A minibinder against a RidA family protein

The starting design was a 94-residue minibinder that sat with its four strands and their adjoining loops against a patch of loops on the target, a RidA family protein.

Target sequence: MTIQRTETSRRMSQAVRAGNTIYIAGQLAYDNQFADAKTQTTEILDRIDRLLAVHGANRENLVSATVWLSDIRYFHEINEVWDAWVPEGHAPGRACIESKIAFDGYKIEIQAIAYLSSDA

Starting design: SNLSLKVSRKKDSDGDPYFLIQVFDKNGILLVQLIIDEAGEYKGSMIMDASDEKLDEVLEFFEEKIGEELDDELAELAAIHMREAIDEFKEKQR

Computed backbone of the complex, before any changes:
Amino acid sequence: MTIQRTETSRRMSQAVRAGNTIYIAGQLAYDNQFADAKTQTTEILDRIDRLLAVHGANRENLVSATVWLSDIRYFHEINEVWDAWVPEGHAPGRACIESKIAFDGYKIEIQAIAYLSSDA
Amino acid sequence: SNLSLKVSRKKDSDGDPYFLIQVFDKNGILLVQLIIDEAGEYKGSMIMDASDEKLDEVLEFFEEKIGEELDDELAELAAIHMREAIDEFKEKQR
């Protein structure tokens, strides 16, 4: 039995570890709901760092990321933050697309998956 | 109570100031947030998925405590907006 959940509410968990795989729920910049896209991206990546660390992982363990932008015009500015955050040589498989985000004010949402090697 | 209230002053993407008003449960999980401008006008909100009973508890707590964080006029407007946001959320759950 190897399923662990972090920050679980009625409908969802912010992170779920199943064996060596860590599923990070879509993250929003709760503390910066109406801020610019770079500020929101910074908060989201900080939240992902924290959730990974709770489950014994870090950025090098990311294998997949999906980025939703409320407007594709944010693409270059959020990538300035993203590119500085991603460890050289360890970028996850990434999709970055335009989509309406469920609540007003949010310009970006990021969902991620990480994997821990059992050979460590 | 097992709830906590946090009020922060933030700036939007145009540089205009606003209040971020958040209520957390005993474990630090965000339950609701409300955003109003400096005049107390509604800017936005987010209601996390919680039971009607929990949201009623949140609203009672908010109405009781917000006056400790904001002046009387802003606190009254914030309470009105929070009640409206929670009521709308409950109606959409139906």
């Amino acid at each position: 039995m190897t399923i662990q959940r972090t920050e679980t509410s009625r409908r969802m968990s912010q992170a779920v570890r199943a064996g060596n795989t860590i599923y990070i729920a879509g993250q929003l910049a709760y503390d910066n709901q109406f801020a610019d896209a770079k500020t929101q991206t910074t908060e989201i990546l900080d939240r992902i760092d924290r959730l990974l660390a709770v489950h014994g992982a870090n950025r090098e363990n990311l294998v997949s990321a999906t980025v939703w932008l409320s407007d594709i015009r944010y693409f270059h500015e959020i990538n300035e933050v993203w590119d500085a955050w991603v460890p050289e040589g360890h970028a996850p498989g990434r999709a970055c697309i335009e989509s309406k985000i469920a609540f007003d004010g949010y310009k970006i949402e990021i969902q991620a998956i990480a994997y821990l090697s059992s050979d460590a | 109570s097992n709830l906590s209230l946090k009020v922060s002053r933030k700036k939007d993407s145009d540089g205009d100031p606003y209040f971020l008003i958040q209520v957390f449960d005993k474990n630090g999980i965000l339950l609701v947030q409300l955003i109003i401008d400096e005049a107390g006008e509604y800017k936005g909100s987010m209601i996390m998925d919680a039971s009607d009973e929990k949201l009623d508890e949140v609203l009672e707590f908010f109405e009781e405590k917000i006056g400790e964080e904001l002046d009387d006029e802003l606190a009254e407007l914030a309470a009105i907006h929070m009640r409206e946001a929670i009521d709308e959320f409950k109606e959409k759950q139906r």

All structures and binding effects described here were computed, and would need experiments to confirm them.

Binder residues Asp12, Tyr18, Ile35 and Lys43 gathered around the target's Phe34, while binder Met46 lay against target Tyr30, Phe103 and Tyr106. Hydrogen bonds ran from binder Gln22 to target Asp31, and from binder Gln33 to the target's own Gln33, Tyr106 and Tyr30 backbone. Binder Asp49 formed salt bridges with target Arg10 and Arg11. Each design was made from, and compared with, the best one so far, called the parent sequence.

The first design carried K43A, in the binder's fourth strand, where Lys43 rested against target Phe34. Its predicted association with the target was disfavored relative to the parent sequence. Alanine only grazed Phe34, which suggests that the hydrocarbon stretch of lysine had been useful cover for the ring.

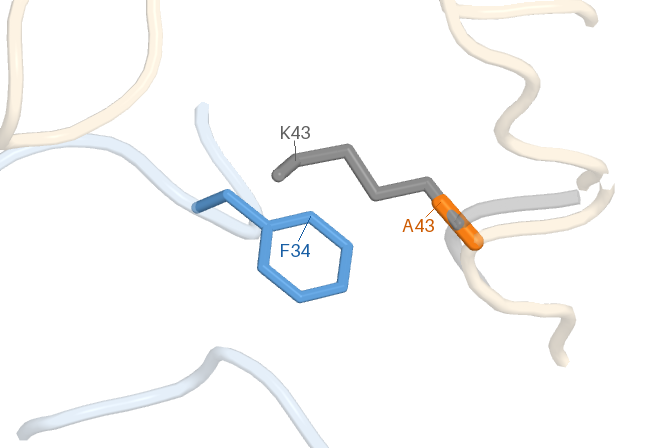
K43A beside target Phe34, with the old side chain in gray, the new one in orange and the target in blue. Throughout, dashed lines are the polar contacts of just the one model drawn; some don't hold up in repeat predictions, and the text doesn't count them.

Next came Q22H with M46F. Binder Gln22, in the second strand, hydrogen-bonded to target Asp31, and Met46, in the fourth, touched target Tyr30, Phe103 and Tyr106. Predicted binding went down sharply, and the binder could not be placed reliably. Histidine may have missed the hydrogen bond, or a rigid ring may not have fitted where flexible methionine did.

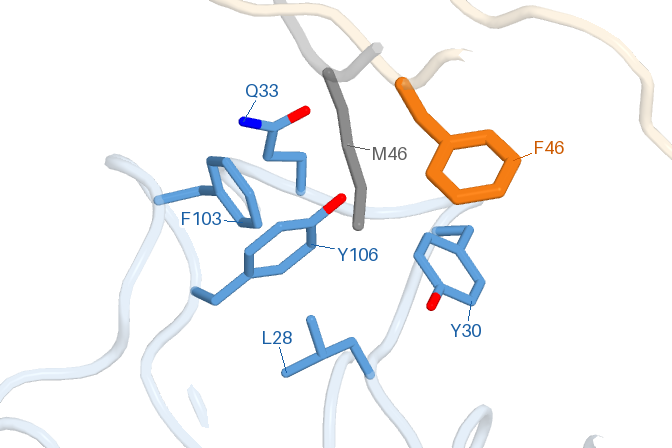
M46F among target Leu28, Tyr30, Gln33, Phe103 and Tyr106.

The third design combined S13A and G44E. The binder's loop residue Ser13 shared a backbone hydrogen bond with target Phe34 and touched Asp36, while Gly44, in the fourth strand, hardly reached Phe34. The computed verdict on binding was favorable, and this became the parent sequence. Ala13 kept the serine's contacts. Glu44 lay against target Phe34 and hydrogen-bonded to the backbone of Asp104, despite that residue's like charge. These added contacts could explain the gain, but neither mutation was tested alone.

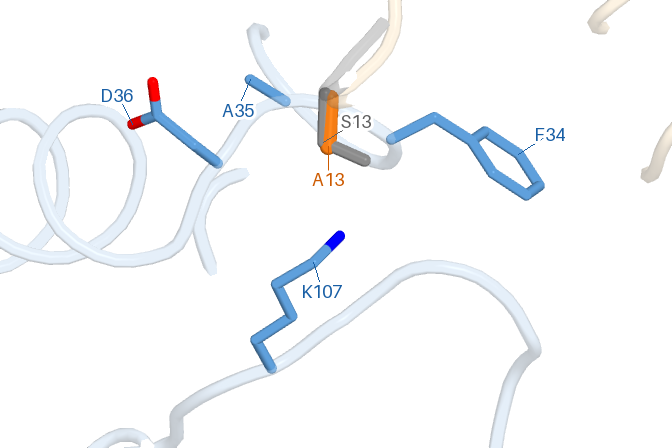
S13A beside target Phe34, Ala35, Asp36 and Lys107.

A13M and S51N then changed two binder loops, where Ala13 met target Phe34 and Asp36, and Ser51 brushed target Arg10. Modelled association was strongly disfavored relative to the parent sequence. Both new residues made the same contacts as the old ones, leaving the loss unexplained.

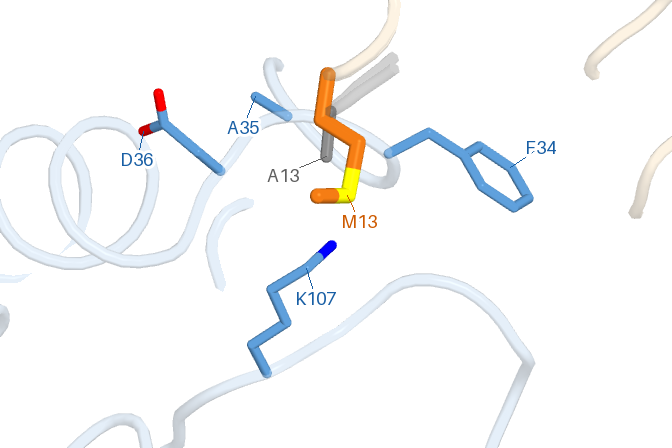
A13M beside target Phe34, Ala35, Asp36 and Lys107.

I35L altered the binder's third strand, where Ile35 touched target Gln33 and Phe34. Predicted binding went down. Leucine reached the same target residues, so shape may have mattered: it has the same atoms as isoleucine but branches one carbon farther from the backbone, and is generally less at home in a strand.

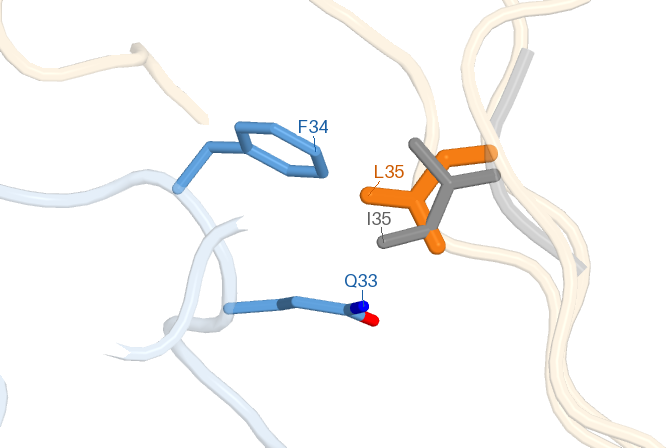
I35L beside target Gln33 and Phe34.

D12F replaced the aspartate in the binder's first strand that leaned on target Phe34. The computed binding verdict was strongly unfavorable, and no dependable arrangement of the complex emerged. Pairing one aromatic ring with another can look attractive, but this position may have had too little room for a large side chain.

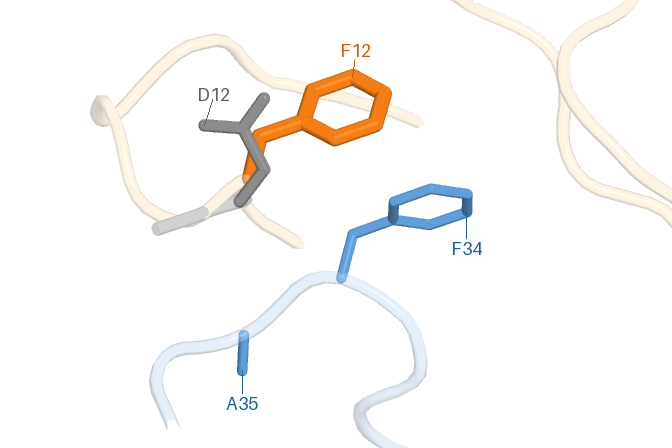
D12F beside target Phe34 and Ala35.

A13D put a negative charge on the binder loop, where alanine touched target Asp36 and bonded to the Phe34 backbone. Association was predicted to be disfavored relative to the parent sequence. Asp13 kept those contacts and added a salt bridge to target Lys107. Its closeness to target Asp36, or the cost of drawing a charged group out of water, may have outweighed the new attraction.

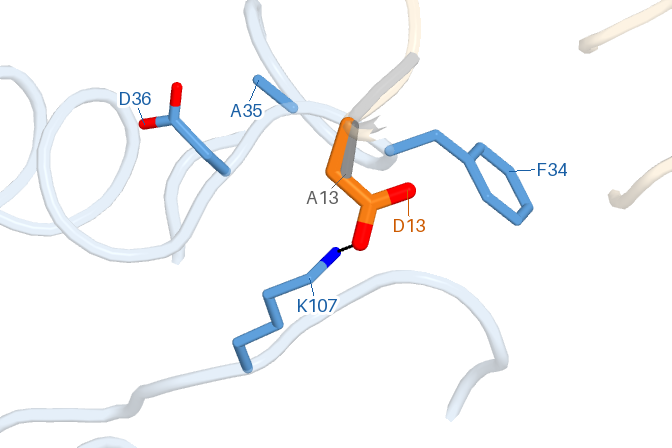
A13D beside target Phe34, Ala35, Asp36 and Lys107.

N2D changed a loop residue near the binder's amino terminus that had no lasting contact with the target. Predicted binding stayed put, and the mutation was not kept. Asp2 made no lasting contact either, which probably explains why its charge mattered so little.

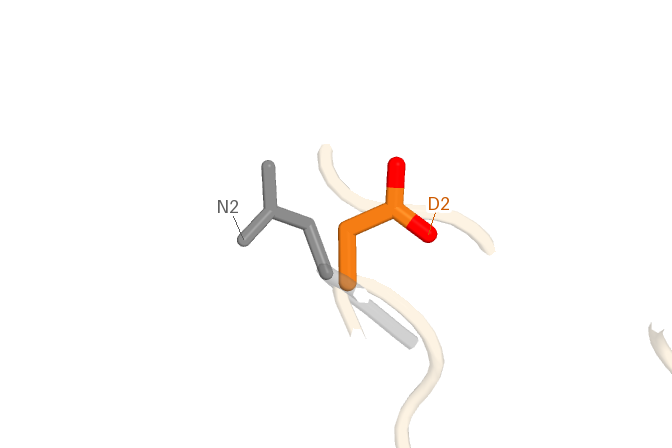
N2D on the binder, with no target residue near enough to draw.

The next design paired D12R with I29K. Binder Asp12 lay against target Phe34, and the loop residue Ile29 against target Glu7. The modelled binding verdict was strongly unfavorable. Arg12 still touched Phe34, while Lys29 reached target Glu7 and Ser9 and hydrogen-bonded to the Thr8 backbone. Binder Gln33 gained a hydrogen bond to target Tyr106, as did binder Asp49 to the backbone of target Arg10 and Arg11. However, binder Lys43 and Glu44 came away from Phe34, and Glu44 lost its bond to target Asp104. The binder seems to have shifted, giving up contacts worth more than those it gained.

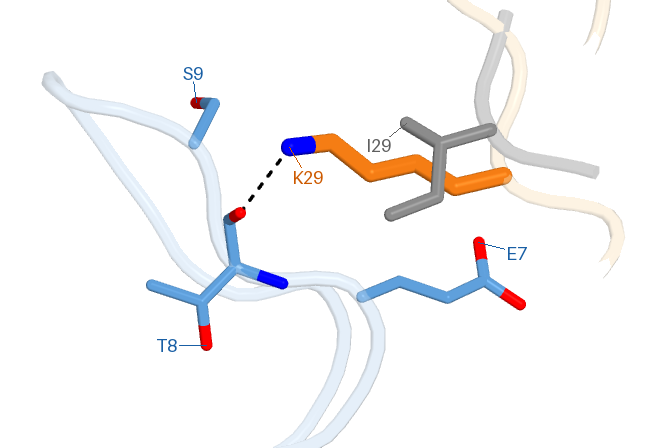
I29K beside target Glu7, Thr8 and Ser9.

Q93E fell in the binder's second helix, where Gln93 only skimmed target Arg10. Predicted association was on par with the parent sequence, which was retained. Glu93 skimmed target Arg11 instead, probably too loosely to profit from the opposite charge.

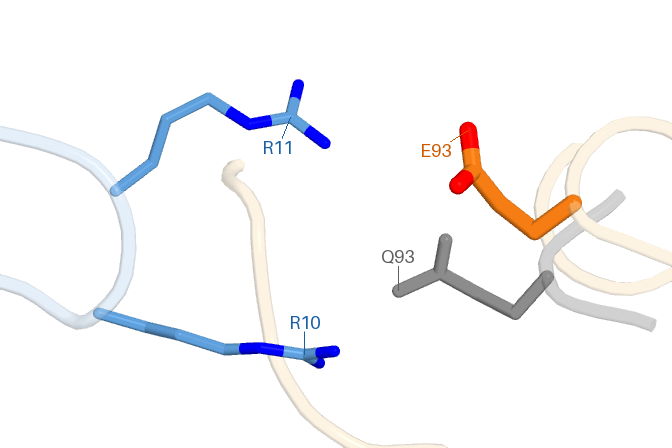
Q93E near target Arg10 and Arg11.

K10Y and Q22N changed two binder strand residues that hydrogen-bonded to target Asp31, with Lys10 bonding to its backbone. Computed binding fell steeply, and the binder's position became uncertain. Tyrosine lacks lysine's charge and flexibility, and asparagine is one carbon shorter than glutamine, so either could have disturbed the hold on Asp31.

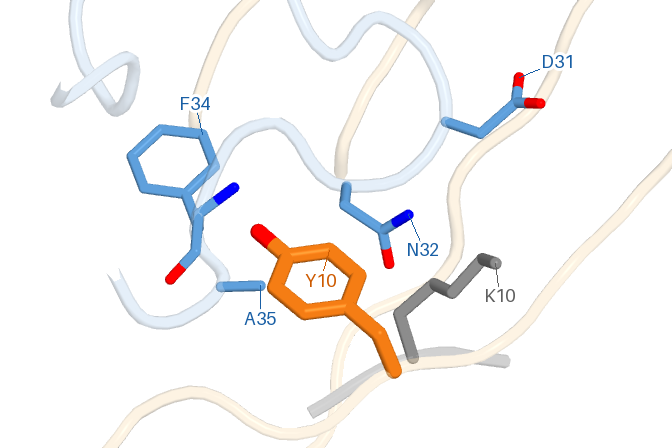
K10Y laid onto the earlier design's pose, beside target Asp31, Asn32, Phe34 and Ala35.

Y18F came together with L30F. Tyr18, in the binder's second strand, touched target Phe34 and in the parent sequence also hydrogen-bonded to its backbone, while the loop residue Leu30 rested on target Tyr30. The predicted binding verdict was strongly unfavorable, with no trustworthy placement of the binder. Losing the tyrosine hydroxyl is a plausible cause, but so is crowding by the larger ring at position 30.

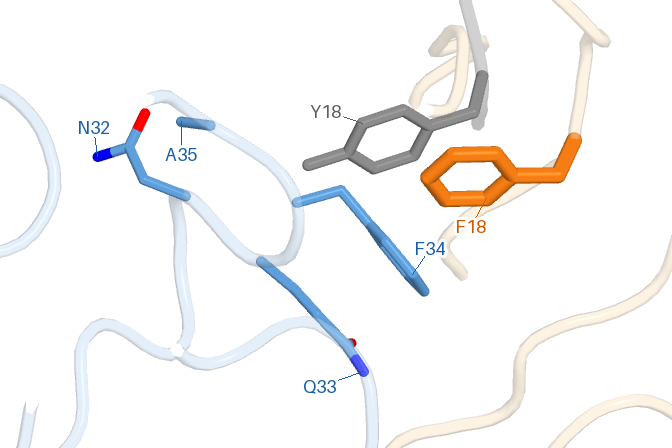
Y18F beside target Asn32, Gln33, Phe34 and Ala35.

I35K exchanged the binder isoleucine that touched target Gln33 and Phe34 for lysine. Modelled association was heavily disfavored relative to the parent sequence, and the complex had no well-defined geometry. A long, charged side chain probably suited this close contact with an aromatic ring poorly.

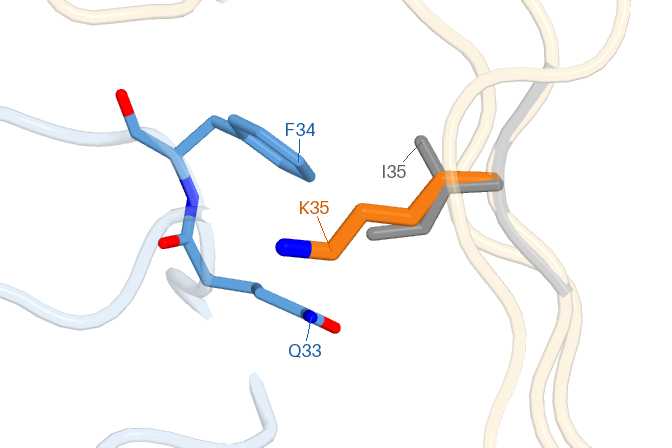
I35K laid onto the earlier design's pose, beside target Gln33 and Phe34.

E44K and A50M followed. Binder Glu44 touched target Phe34 and bonded to the Asp104 backbone, and the loop residue Ala50 just reached target Arg10. Predicted binding dropped a long way, and new contacts could not be assigned with confidence. Lysine might seem a natural partner for Asp104, but its side chain cannot accept a hydrogen bond from a backbone as glutamate's can. The added bulk at position 50 may also have contributed.

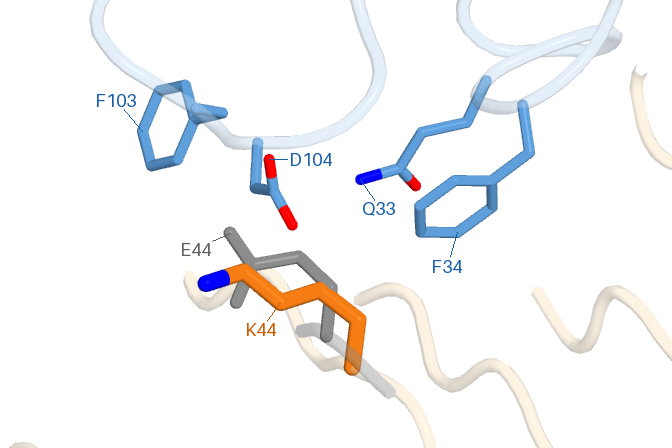
E44K beside target Gln33, Phe34, Phe103 and Asp104.

A13D then appeared with E91A. Binder Ala13 met target Phe34 and Asp36, whereas Glu91, in the second helix, had no regular partner on the target. The computed binding verdict was unfavorable. Asp13 again formed a salt bridge with target Lys107, and Ala91 stayed out of the interface. Since A13D alone had fared similarly, it probably accounted for the loss.

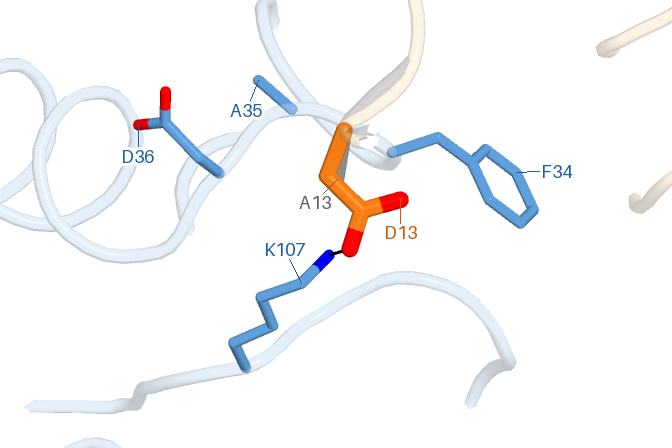
A13D with target Phe34, Ala35, Asp36 and Lys107.

I35V removed one carbon from the binder side chain that lay against target Gln33 and Phe34. Its predicted association was favored over the parent sequence, and the mutation was carried forward. Val35 kept the contact with Phe34 but gave up that with target Gln33. Meanwhile, binder Gln33 gained a hydrogen bond to target Tyr106, and binder Glu44 settled against target Asp104. Valine is nonpolar and, unlike leucine or lysine, branches next to the backbone, so it may have preserved the fit while letting its neighbors draw closer.

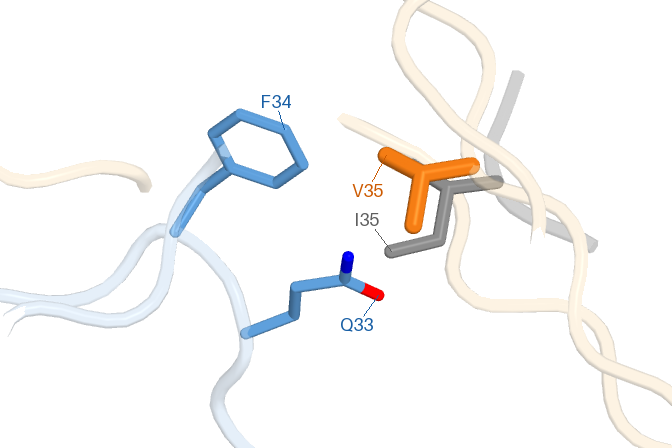
I35V beside target Gln33 and Phe34.

N2D was then combined with S45D. Binder Asn2 had no persistent target contact, and Ser45, in the fourth strand, lightly brushed target Phe103. Predicted binding went down, although the contacts were unchanged. N2D had been neutral on the earlier parent sequence, which points to S45D, perhaps because aspartate suits strands poorly or brought another negative charge toward target Asp104.

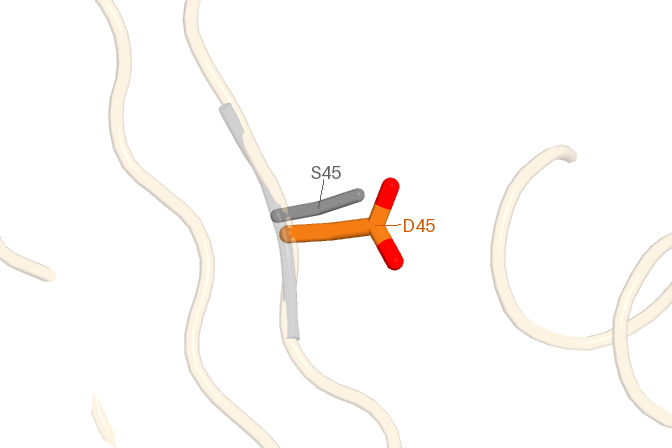
S45D on the binder, with no target residue near enough to draw.

The best design overall carried S13A, I35V and G44E. It was predicted to bind far better than the starting design, with a confidently modelled interface.

Final design: SNLSLKVSRKKDADGDPYFLIQVFDKNGILLVQLVIDEAGEYKESMIMDASDEKLDEVLEFFEEKIGEELDDELAELAAIHMREAIDEFKEKQR

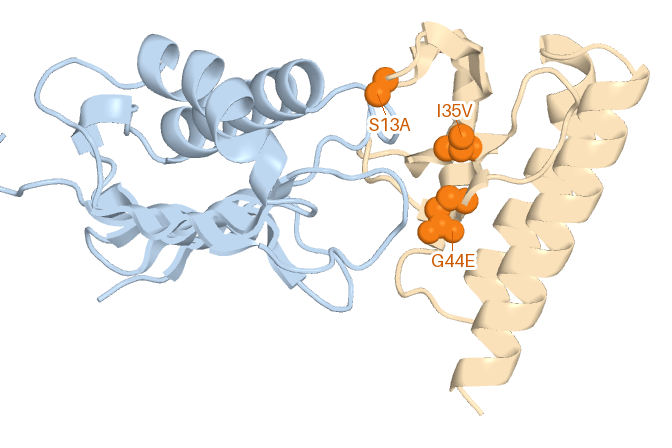
The whole final complex, with the target in pale blue, the binder in pale orange and the side chains that differ from the start as orange spheres.

The predictions favor a binder that closely surrounds target Phe34, using Asp12, Ala13, Tyr18, Val35, Lys43 and Glu44. Binder position 35 did best with a small, nonpolar side chain branched next to the backbone, and position 43 preferred lysine's length to alanine. Position 13 made its hydrogen bond through the backbone and did well as alanine, in company with a glutamate at 44 that reached the backbone of target Asp104.

Around that center, the favored design kept binder Lys10 and Gln22 as hydrogen-bond partners for target Asp31, and binder Gln33 for target Tyr30, Gln33 and Tyr106. It also kept nonpolar Leu30 and Met46 against the target's aromatic residues, and acidic Asp49 against target Arg10 and Arg11, though none of these positions was tested singly. The predictions argue against large side chains at binder position 12, aspartate at 13 and probably 45, leucine or lysine at 35, and new polar contacts that come at the expense of the fit around target Phe34.